User: How does this starting nanobody sit on its target, a DUF6291 domain-containing protein from Bacillota?

Target: MNRKKSFILYHDYRQHLELLSDEEKGKLLMALFEYSEDGVIPDFDGMLKMAFSFIKAQIDRDAAKYAAVCEKNRENIQRRWKKEDAEA

Starting nanobody: QVQLVESGGGLVQPGGSLRLSCAASGSDVRFDFWGWYRQAPGEQRESVASMDSSGKASYADSVKGRFTISRDNAKNTVALQMNSLKPEDTAVYYCHAARLSKYLPSHYWGQGTQVTVSS

This is the structural model for those sequences.
């Protein structure tokens, strides 16, 4: 219901990802899906580990923002219902 | 104003050894990640060795067992010990450092030092 169906890859990542080989870029992409969907943390080293780390941090921040918006919207709807119930 | 300066390159015979060194100057910036890259003429730059903030090293398959990366955080230096050198190790070697922040890392590069392995 409130589960995020996507994650964002920002343009500012490009210059950092260009340090990766094509094979590493592929591994990174699939690891990000597995993390976003299932919470799986890959066993990466080197530059691949660094890239995963900063993108994971942004995925986590974006997910927290999404969850907070969903909670606020639910609270506002409940507040409106209580107010409507109290009106004579 | 961080400057990375490599040293220790040169000409060596096959089977020989070299030690590359890289120092950060002009700032007391601390780095979270160190690396060495190399590029031969007409080829793409490739990662050779890296080390994260915990001290865990990673190596390209072509250099495993022959090269060792090490660092000294107090001096903001990193080194690459290269043993059993082969002609295919001939390249310009670049020092790399990265600093993590809340959002995006910052990357710093040296100017490169030539390593030539030939008879």
């Amino acid at each position: 219901m409130n589960r995020k169906k996507s994650f964002i890859l920002y343009h500012d990542y490009r210059q950092h990802l260009e340090l990766l080989s094509d094979e590493e870029k592929g591994k990174l992409l699939m690891a990000l899906f597995e993390y976003s969907e299932d919470g799986v943390i890959p066993d990466f080293d080197g530059m691949l580990k660094m890239a995963f780390s900063f993108i994971k941090a942004q995925i986590d921040r974006d997910a927290a923002k999404y969850a907070a918006v969903c909670e606020k919207n639910r609270e506002n709807i409940q507040r409106r219902w209580k107010k409507e119930d109290a009106e004579a | 104003q961080v400057q990375l300066v490599e040293s220790g390159g040169g000409l060596v015979q096959p089977g020989g050894s070299l030690r590359l060194s890289c120092a950060a100057s002009g700032s007391d910036v601390r780095f979270d990640f160190w690396g060495w890259y190399r590029q031969a003429p007409g080829e793409q730059r490739e990662s050779v060795a890296s080390m994260d903030s915990s001290g865990k090293a990673s190596y390209a398959d072509s250099v495993k067992g022959r090269f060792t990366i090490s660092r000294d955080n107090a001096k903001n230096t990193v080194a690459l010990q290269m043993n059993s050198l082969k002609p295919e190790d001939t390249a310009v070697y670049y020092c790399h450092a990265a600093r993590l922040s809340k959002y995006l890392p910052s990357h710093y590069w040296g100017q490169g030092t030539q390593v030539t392995v030939s008879s």

Reply: All structures and binding effects here, however plausible, are predictions rather than measurements. Numbering runs sequentially along each chain, not by an antibody scheme.

The binder's CDR3 lies across target helices, with Ala98, Leu100, Pro105 and His107 gathered around target Met50. His107 also hydrogen-bonds to target His16, while Lys102 and Tyr103 meet target Arg61. In CDR1, Phe33 covers target Gly46, Met47 and Met50. CDR2 supplies salt bridges, from Asp52 to target Lys49 and from Lys56 to target Asp45, and framework Trp109 rests on target Leu19.

User: What happens in the first trial, with Ala98→Val and Lys102→Pro in the binder?

Reply: The modelled interface improves, and this becomes the working design. Position 98 shifts its contact from target Met50 to Met47, while Pro102 keeps the backbone hydrogen bond to target Arg61. Some packing by Leu100 and His107 is lost. Valine may fill nonpolar space and proline may stiffen CDR3, but their contributions cannot be separated.

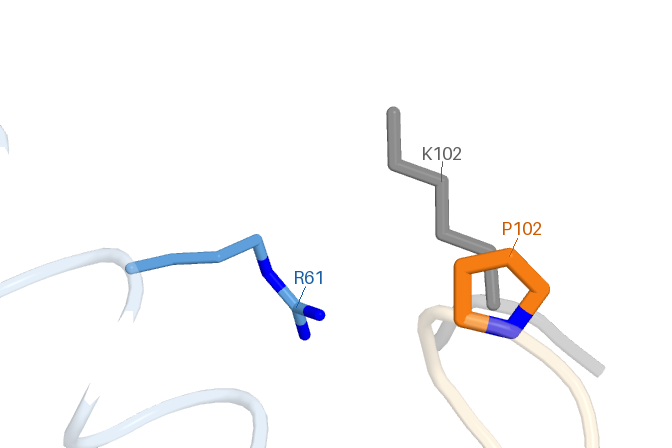
Lys102→Pro beside target Arg61, with the old side chain gray, the new one orange and target residues blue. Only one of the repeated predictions is pictured each time, with dashes for its possible hydrogen bonds; the text follows the consensus of the predictions, so the two can differ.

User: What about Val98→Ala with Tyr103→Thr?

Reply: The modelled interaction gets weaker. Ala98 meets target Phe54 instead of Met47. Thr103 loses the tyrosine's contact with target Arg61, and Pro102's hydrogen bond there goes too. An aromatic ring can lie along an arginine in a way threonine cannot, though either mutation could be responsible.

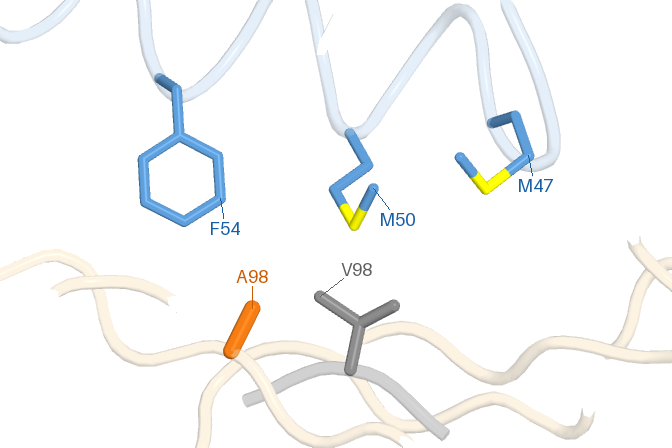
Val98→Ala near target Met47, Met50 and Phe54.

User: And His107→Ile?

Reply: It is predicted to be strongly deleterious, leaving no reliable placement for the binder. Histidine hydrogen-bonds to target His16 and lies against target Met50. Isoleucine's side chain cannot make that bond, and its branched shape may fit poorly.

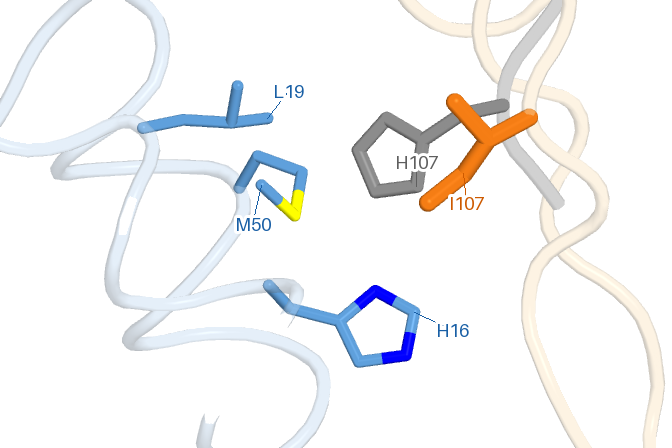
His107→Ile laid onto the earlier design's pose, with target His16, Leu19 and Met50.

User: How do Leu100→Gly and Tyr103→Val fare?

Reply: Together they are predicted to weaken binding. Leu100 only grazes target Met50 and Ser53, and glycine just brushes target Phe54. Val103 retains little of the ring's contact with target Arg61, and Lys56 loses a salt bridge to target Asp43. Smaller side chains plausibly cover this surface less well.

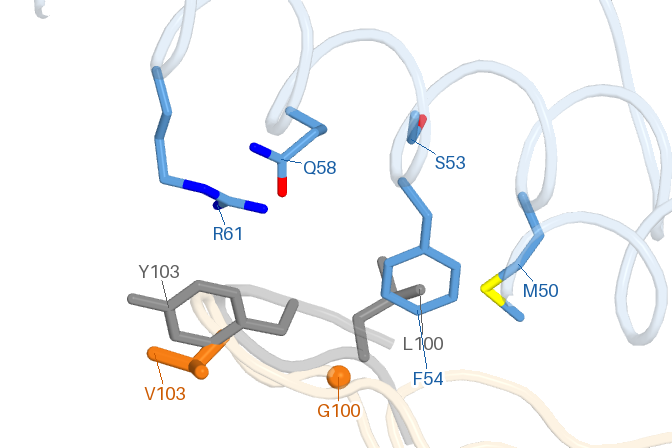
Tyr103→Val and Leu100→Gly near target Met50, Ser53, Phe54 and Arg61.

User: What follows from His96→Tyr and Leu104→Ser?

Reply: The modelled interface deteriorates sharply, and the binder's position becomes uncertain. In the working design, CDR3's His96 touches target Met47, and Leu104 lies against target Asp12, Tyr13 and Phe54. Tyrosine might crowd the first spot, or serine might leave the second uncovered.

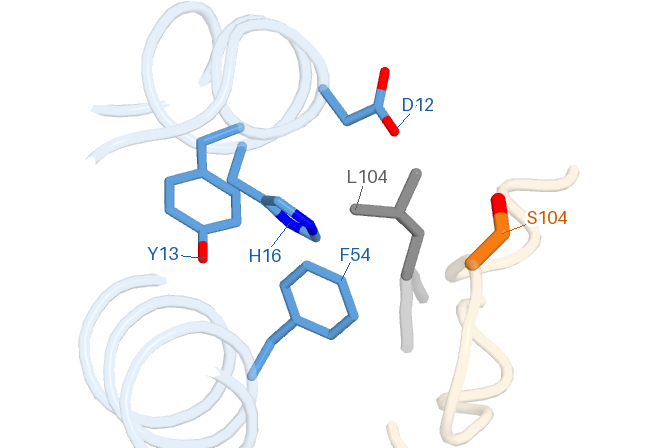
Leu104→Ser beside target Asp12, Tyr13, His16 and Phe54.

User: Suppose the mutations are Ser58→Gly and Pro105→Ser?

Reply: The modelled interaction gets much weaker, with no dependable arrangement of the complex. Ser58, in CDR2, only skims target Asp45 and Gly46, whereas Pro105 sits against target His16, Met50 and Phe54. A small polar residue on that largely nonpolar patch is the likelier problem, although this trial does not isolate it.

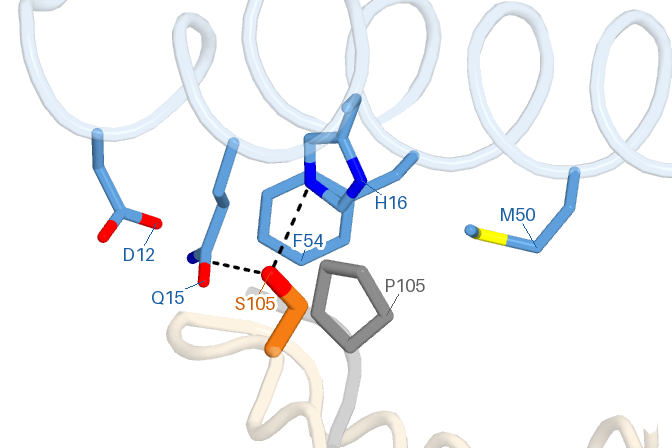
Pro105→Ser near target His16, Met50 and Phe54.

User: What do Ser58→Arg and Tyr103→Ser do?

Reply: They are predicted to weaken binding greatly, and no trustworthy pose emerges. Arginine might seem suited to nearby target Asp45, but it is far bulkier than serine. Ser103, meanwhile, lacks the ring that meets target Arg61. Neither can be singled out.

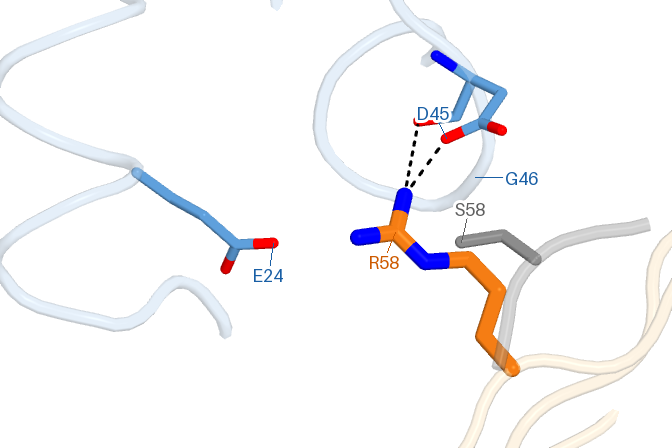
Ser58→Arg near target Glu24, Asp45 and Gly46.

User: How about Phe33→His with Ser50→Arg?

Reply: This pair is predicted to be deleterious. Where Ser50 in CDR2 hardly reaches the target, Arg50 forms a salt bridge with target Glu24, hydrogen-bonds to target Leu19's backbone and touches target Met47. However, His33 loses the phenylalanine's contacts with target Lys49 and Met50, and the salt bridges from Asp52 to target Lys49 and Lys56 to target Asp43 disappear. The new polar contacts apparently do not compensate.

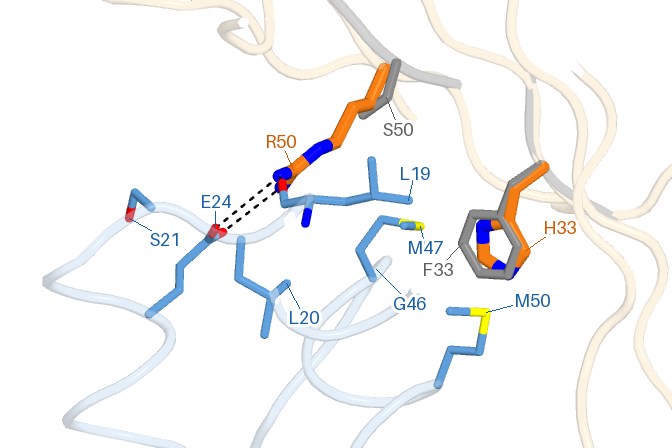
Phe33→His and Ser50→Arg, with the old binder laid onto the new pose, near target Leu19, Glu24, Met47 and Met50.

User: And Val98→Ile with Leu100→Thr?

Reply: The modelled interface deteriorates. Ile98 still meets target Met47, but His96 no longer does, and Thr100 gives up leucine's light touch on target Met50 and Ser53. The extra bulk at 98 may displace its neighbours, or threonine may be too polar here.

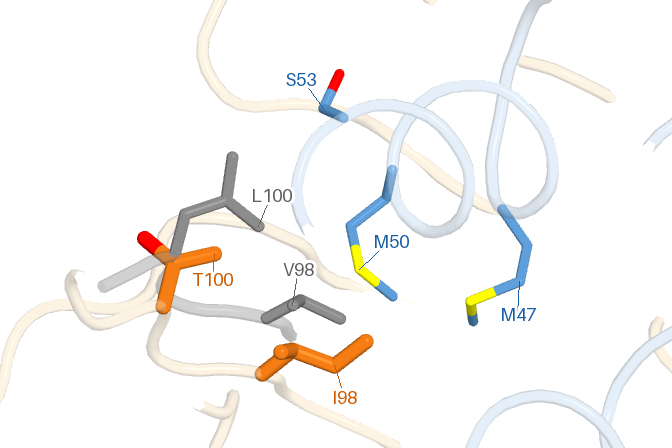
Val98→Ile and Leu100→Thr near target Met47, Met50 and Ser53.

User: What is the effect of Ser50→Gly and Tyr103→Arg?

Reply: They are predicted to weaken binding. Gly50 loses serine's faint contact with target Gly46 and Met47, and Arg103 only brushes target Phe54 and Arg61. Replacing a ring with a positive charge beside another arginine could be unfavorable, though the glycine may also contribute.

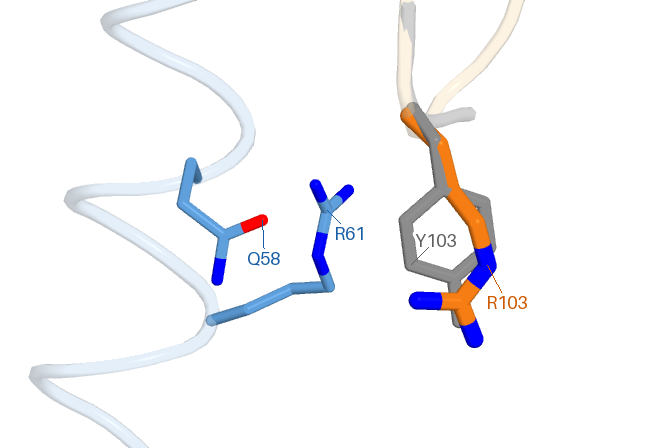
Tyr103→Arg beside target Gln58 and Arg61.

User: What about Pro105→Met?

Reply: The modelled interaction gets much stronger, making this the working design. Met105 keeps proline's contacts with target His16, Met50 and Phe54 and also reaches target Met47. Its long, flexible, nonpolar side chain probably fills the space between the helices better. Leu100 settles against target Phe54 and Ser58 hydrogen-bonds to target Asp45, while the salt bridges to target Lys49 and Asp43 are lost.

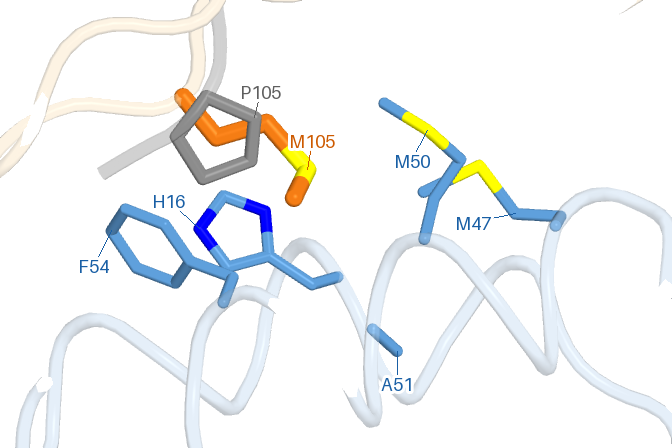
Pro105→Met among target His16, Met47, Met50, Ala51 and Phe54.

User: How does the design respond to Leu104→Tyr and His107→Leu?

Reply: The modelled interface deteriorates greatly. Position 104 now only grazes target Phe54, whether leucine or tyrosine. Leu107 touches target His16 and Leu19 but loses the hydrogen bond to His16 and the contact with target Met47. Alongside the isoleucine result, this suggests nonpolar bulk cannot replace histidine, although Tyr104 may share the blame.

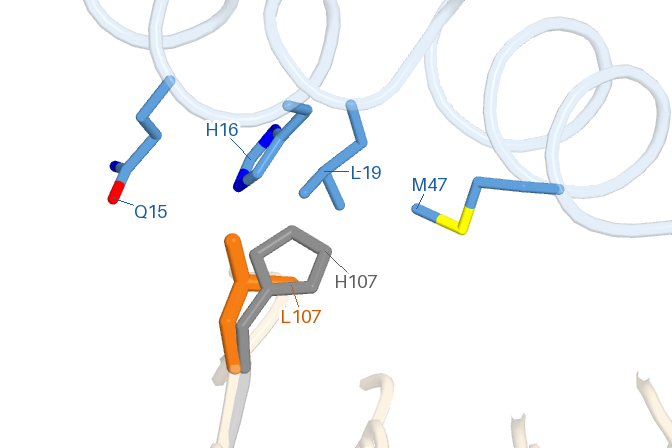
His107→Leu near target Gln15, His16, Leu19 and Met47.

User: And Leu100→Val with Tyr103→Phe?

Reply: The pair is predicted to be neutral, so the working design stays. Val100 still meets target Phe54 and Phe103 still lies against target Arg61, though Met105 loses contact with target Met50. The tyrosine's hydroxyl appears dispensable when the ring remains.

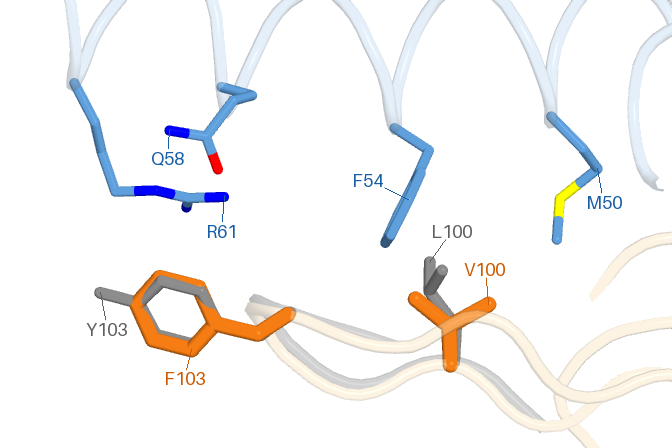
Tyr103→Phe and Leu100→Val near target Met50, Phe54, Gln58 and Arg61.

User: What happens with Phe33→Trp and Leu100→Tyr?

Reply: These mutations are predicted to be strongly deleterious. Trp33 keeps the contacts with target Gly46, Met47 and Met50, and Tyr100 touches target Met50 as well as Phe54. However, Met105 loses target Met47, and Ser58 loses its bond to target Asp45. The larger rings may disturb the fit, but the contacts do not explain so large a drop.

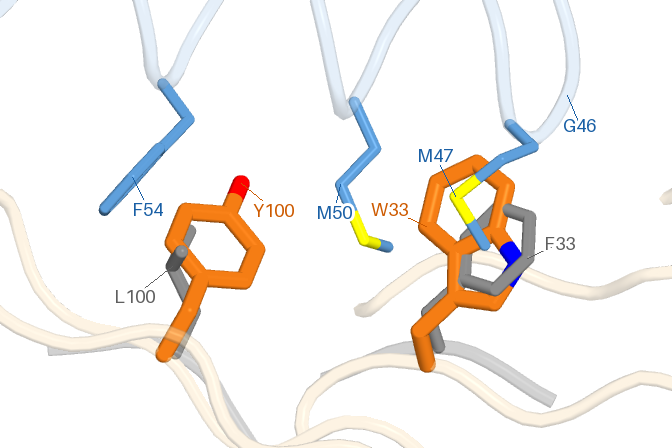
Phe33→Trp and Leu100→Tyr near target Gly46, Met47, Met50 and Phe54.

User: What about Phe33→Lys?

Reply: The modelled interaction gets far weaker, and the binder cannot be placed with any certainty. Phenylalanine covers target Gly46, Met47 and Met50, where lysine would probably bury a charge without a partner.

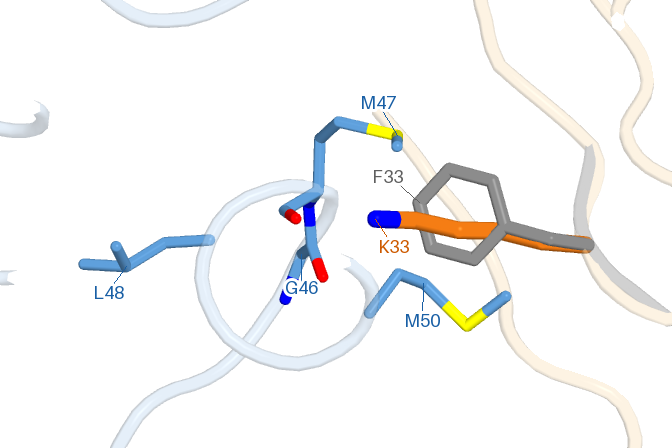
Phe33→Lys laid onto the earlier design's pose, with target Gly46, Met47, Leu48 and Met50.

User: How do Asp32→Asn and Phe33→Leu fare?

Reply: They are predicted to strengthen binding, and both enter the working design. Asn32 brushes target Met50, where aspartate has no lasting contact, and Leu33 keeps all of phenylalanine's partners. Asp52 regains its salt bridge to target Lys49 and framework Tyr37 settles on target Leu19, though Ser58's bond to target Asp45 goes. A more compact side chain or the removal of a charge could each help the binder seat closely.

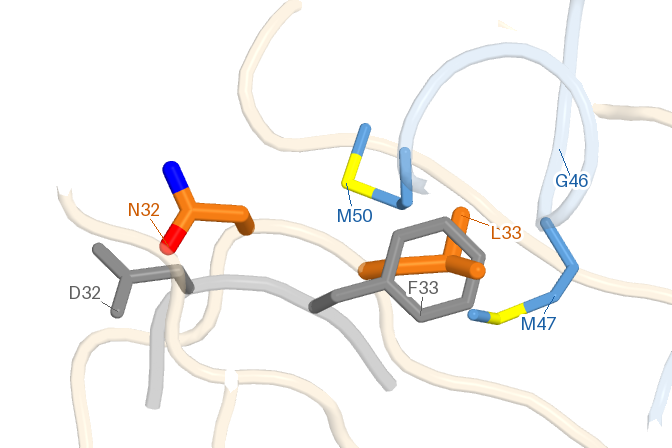
Phe33→Leu and Asp32→Asn beside target Gly46, Met47 and Met50.

User: And His107→Ala?

Reply: It is predicted to weaken binding. Alanine loses the hydrogen bond to target His16 and the contacts with target Leu19 and Met47. Tyr37 also lets go of target Leu19, and Val98 of target Met50, suggesting that the histidine helps position its neighbours.

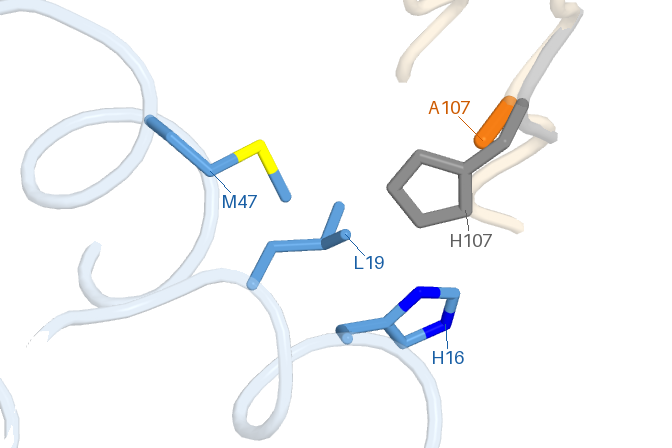
His107→Ala near target His16, Leu19 and Met47.

User: Which design comes out best overall?

Reply: The one carrying Asp32→Asn, Phe33→Leu, Ala98→Val, Lys102→Pro and Pro105→Met. Its modelled interaction is far stronger than the starting design's, and its interface is predicted with confidence.

Its sequence is: QVQLVESGGGLVQPGGSLRLSCAASGSDVRFNLWGWYRQAPGEQRESVASMDSSGKASYADSVKGRFTISRDNAKNTVALQMNSLKPEDTAVYYCHAVRLSPYLMSHYWGQGTQVTVSS

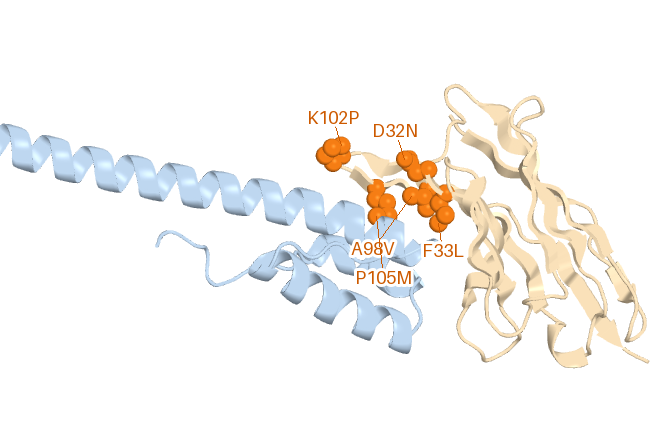
The whole final complex, with the target pale blue, the binder pale orange and side chains that differ from the start as orange spheres.

User: So what does this target want from a binder?

Reply: The predictions favor close nonpolar coverage of target Met47, Met50 and Phe54. The clearest evidence is for methionine at binder position 105, supported by moderately sized aliphatic side chains at 33, 98 and 100. They also favor histidine at 107, bonded to target His16, and an aromatic ring at 103 against target Arg61, although 103 never changes alone. Around this core, the best design has Tyr37 and Trp109 on target Leu19, Pro102's backbone bonded to target Arg61, and salt bridges from Asp52 and Lys56 to target Lys49 and Asp45.

The predictions argue against lysine at 33 and against replacing His107 with an aliphatic residue. More tentatively, since the evidence comes from paired mutations, they disfavor tryptophan at 33, tyrosine at 100, serine at 104 or 105, and losing the ring at 103.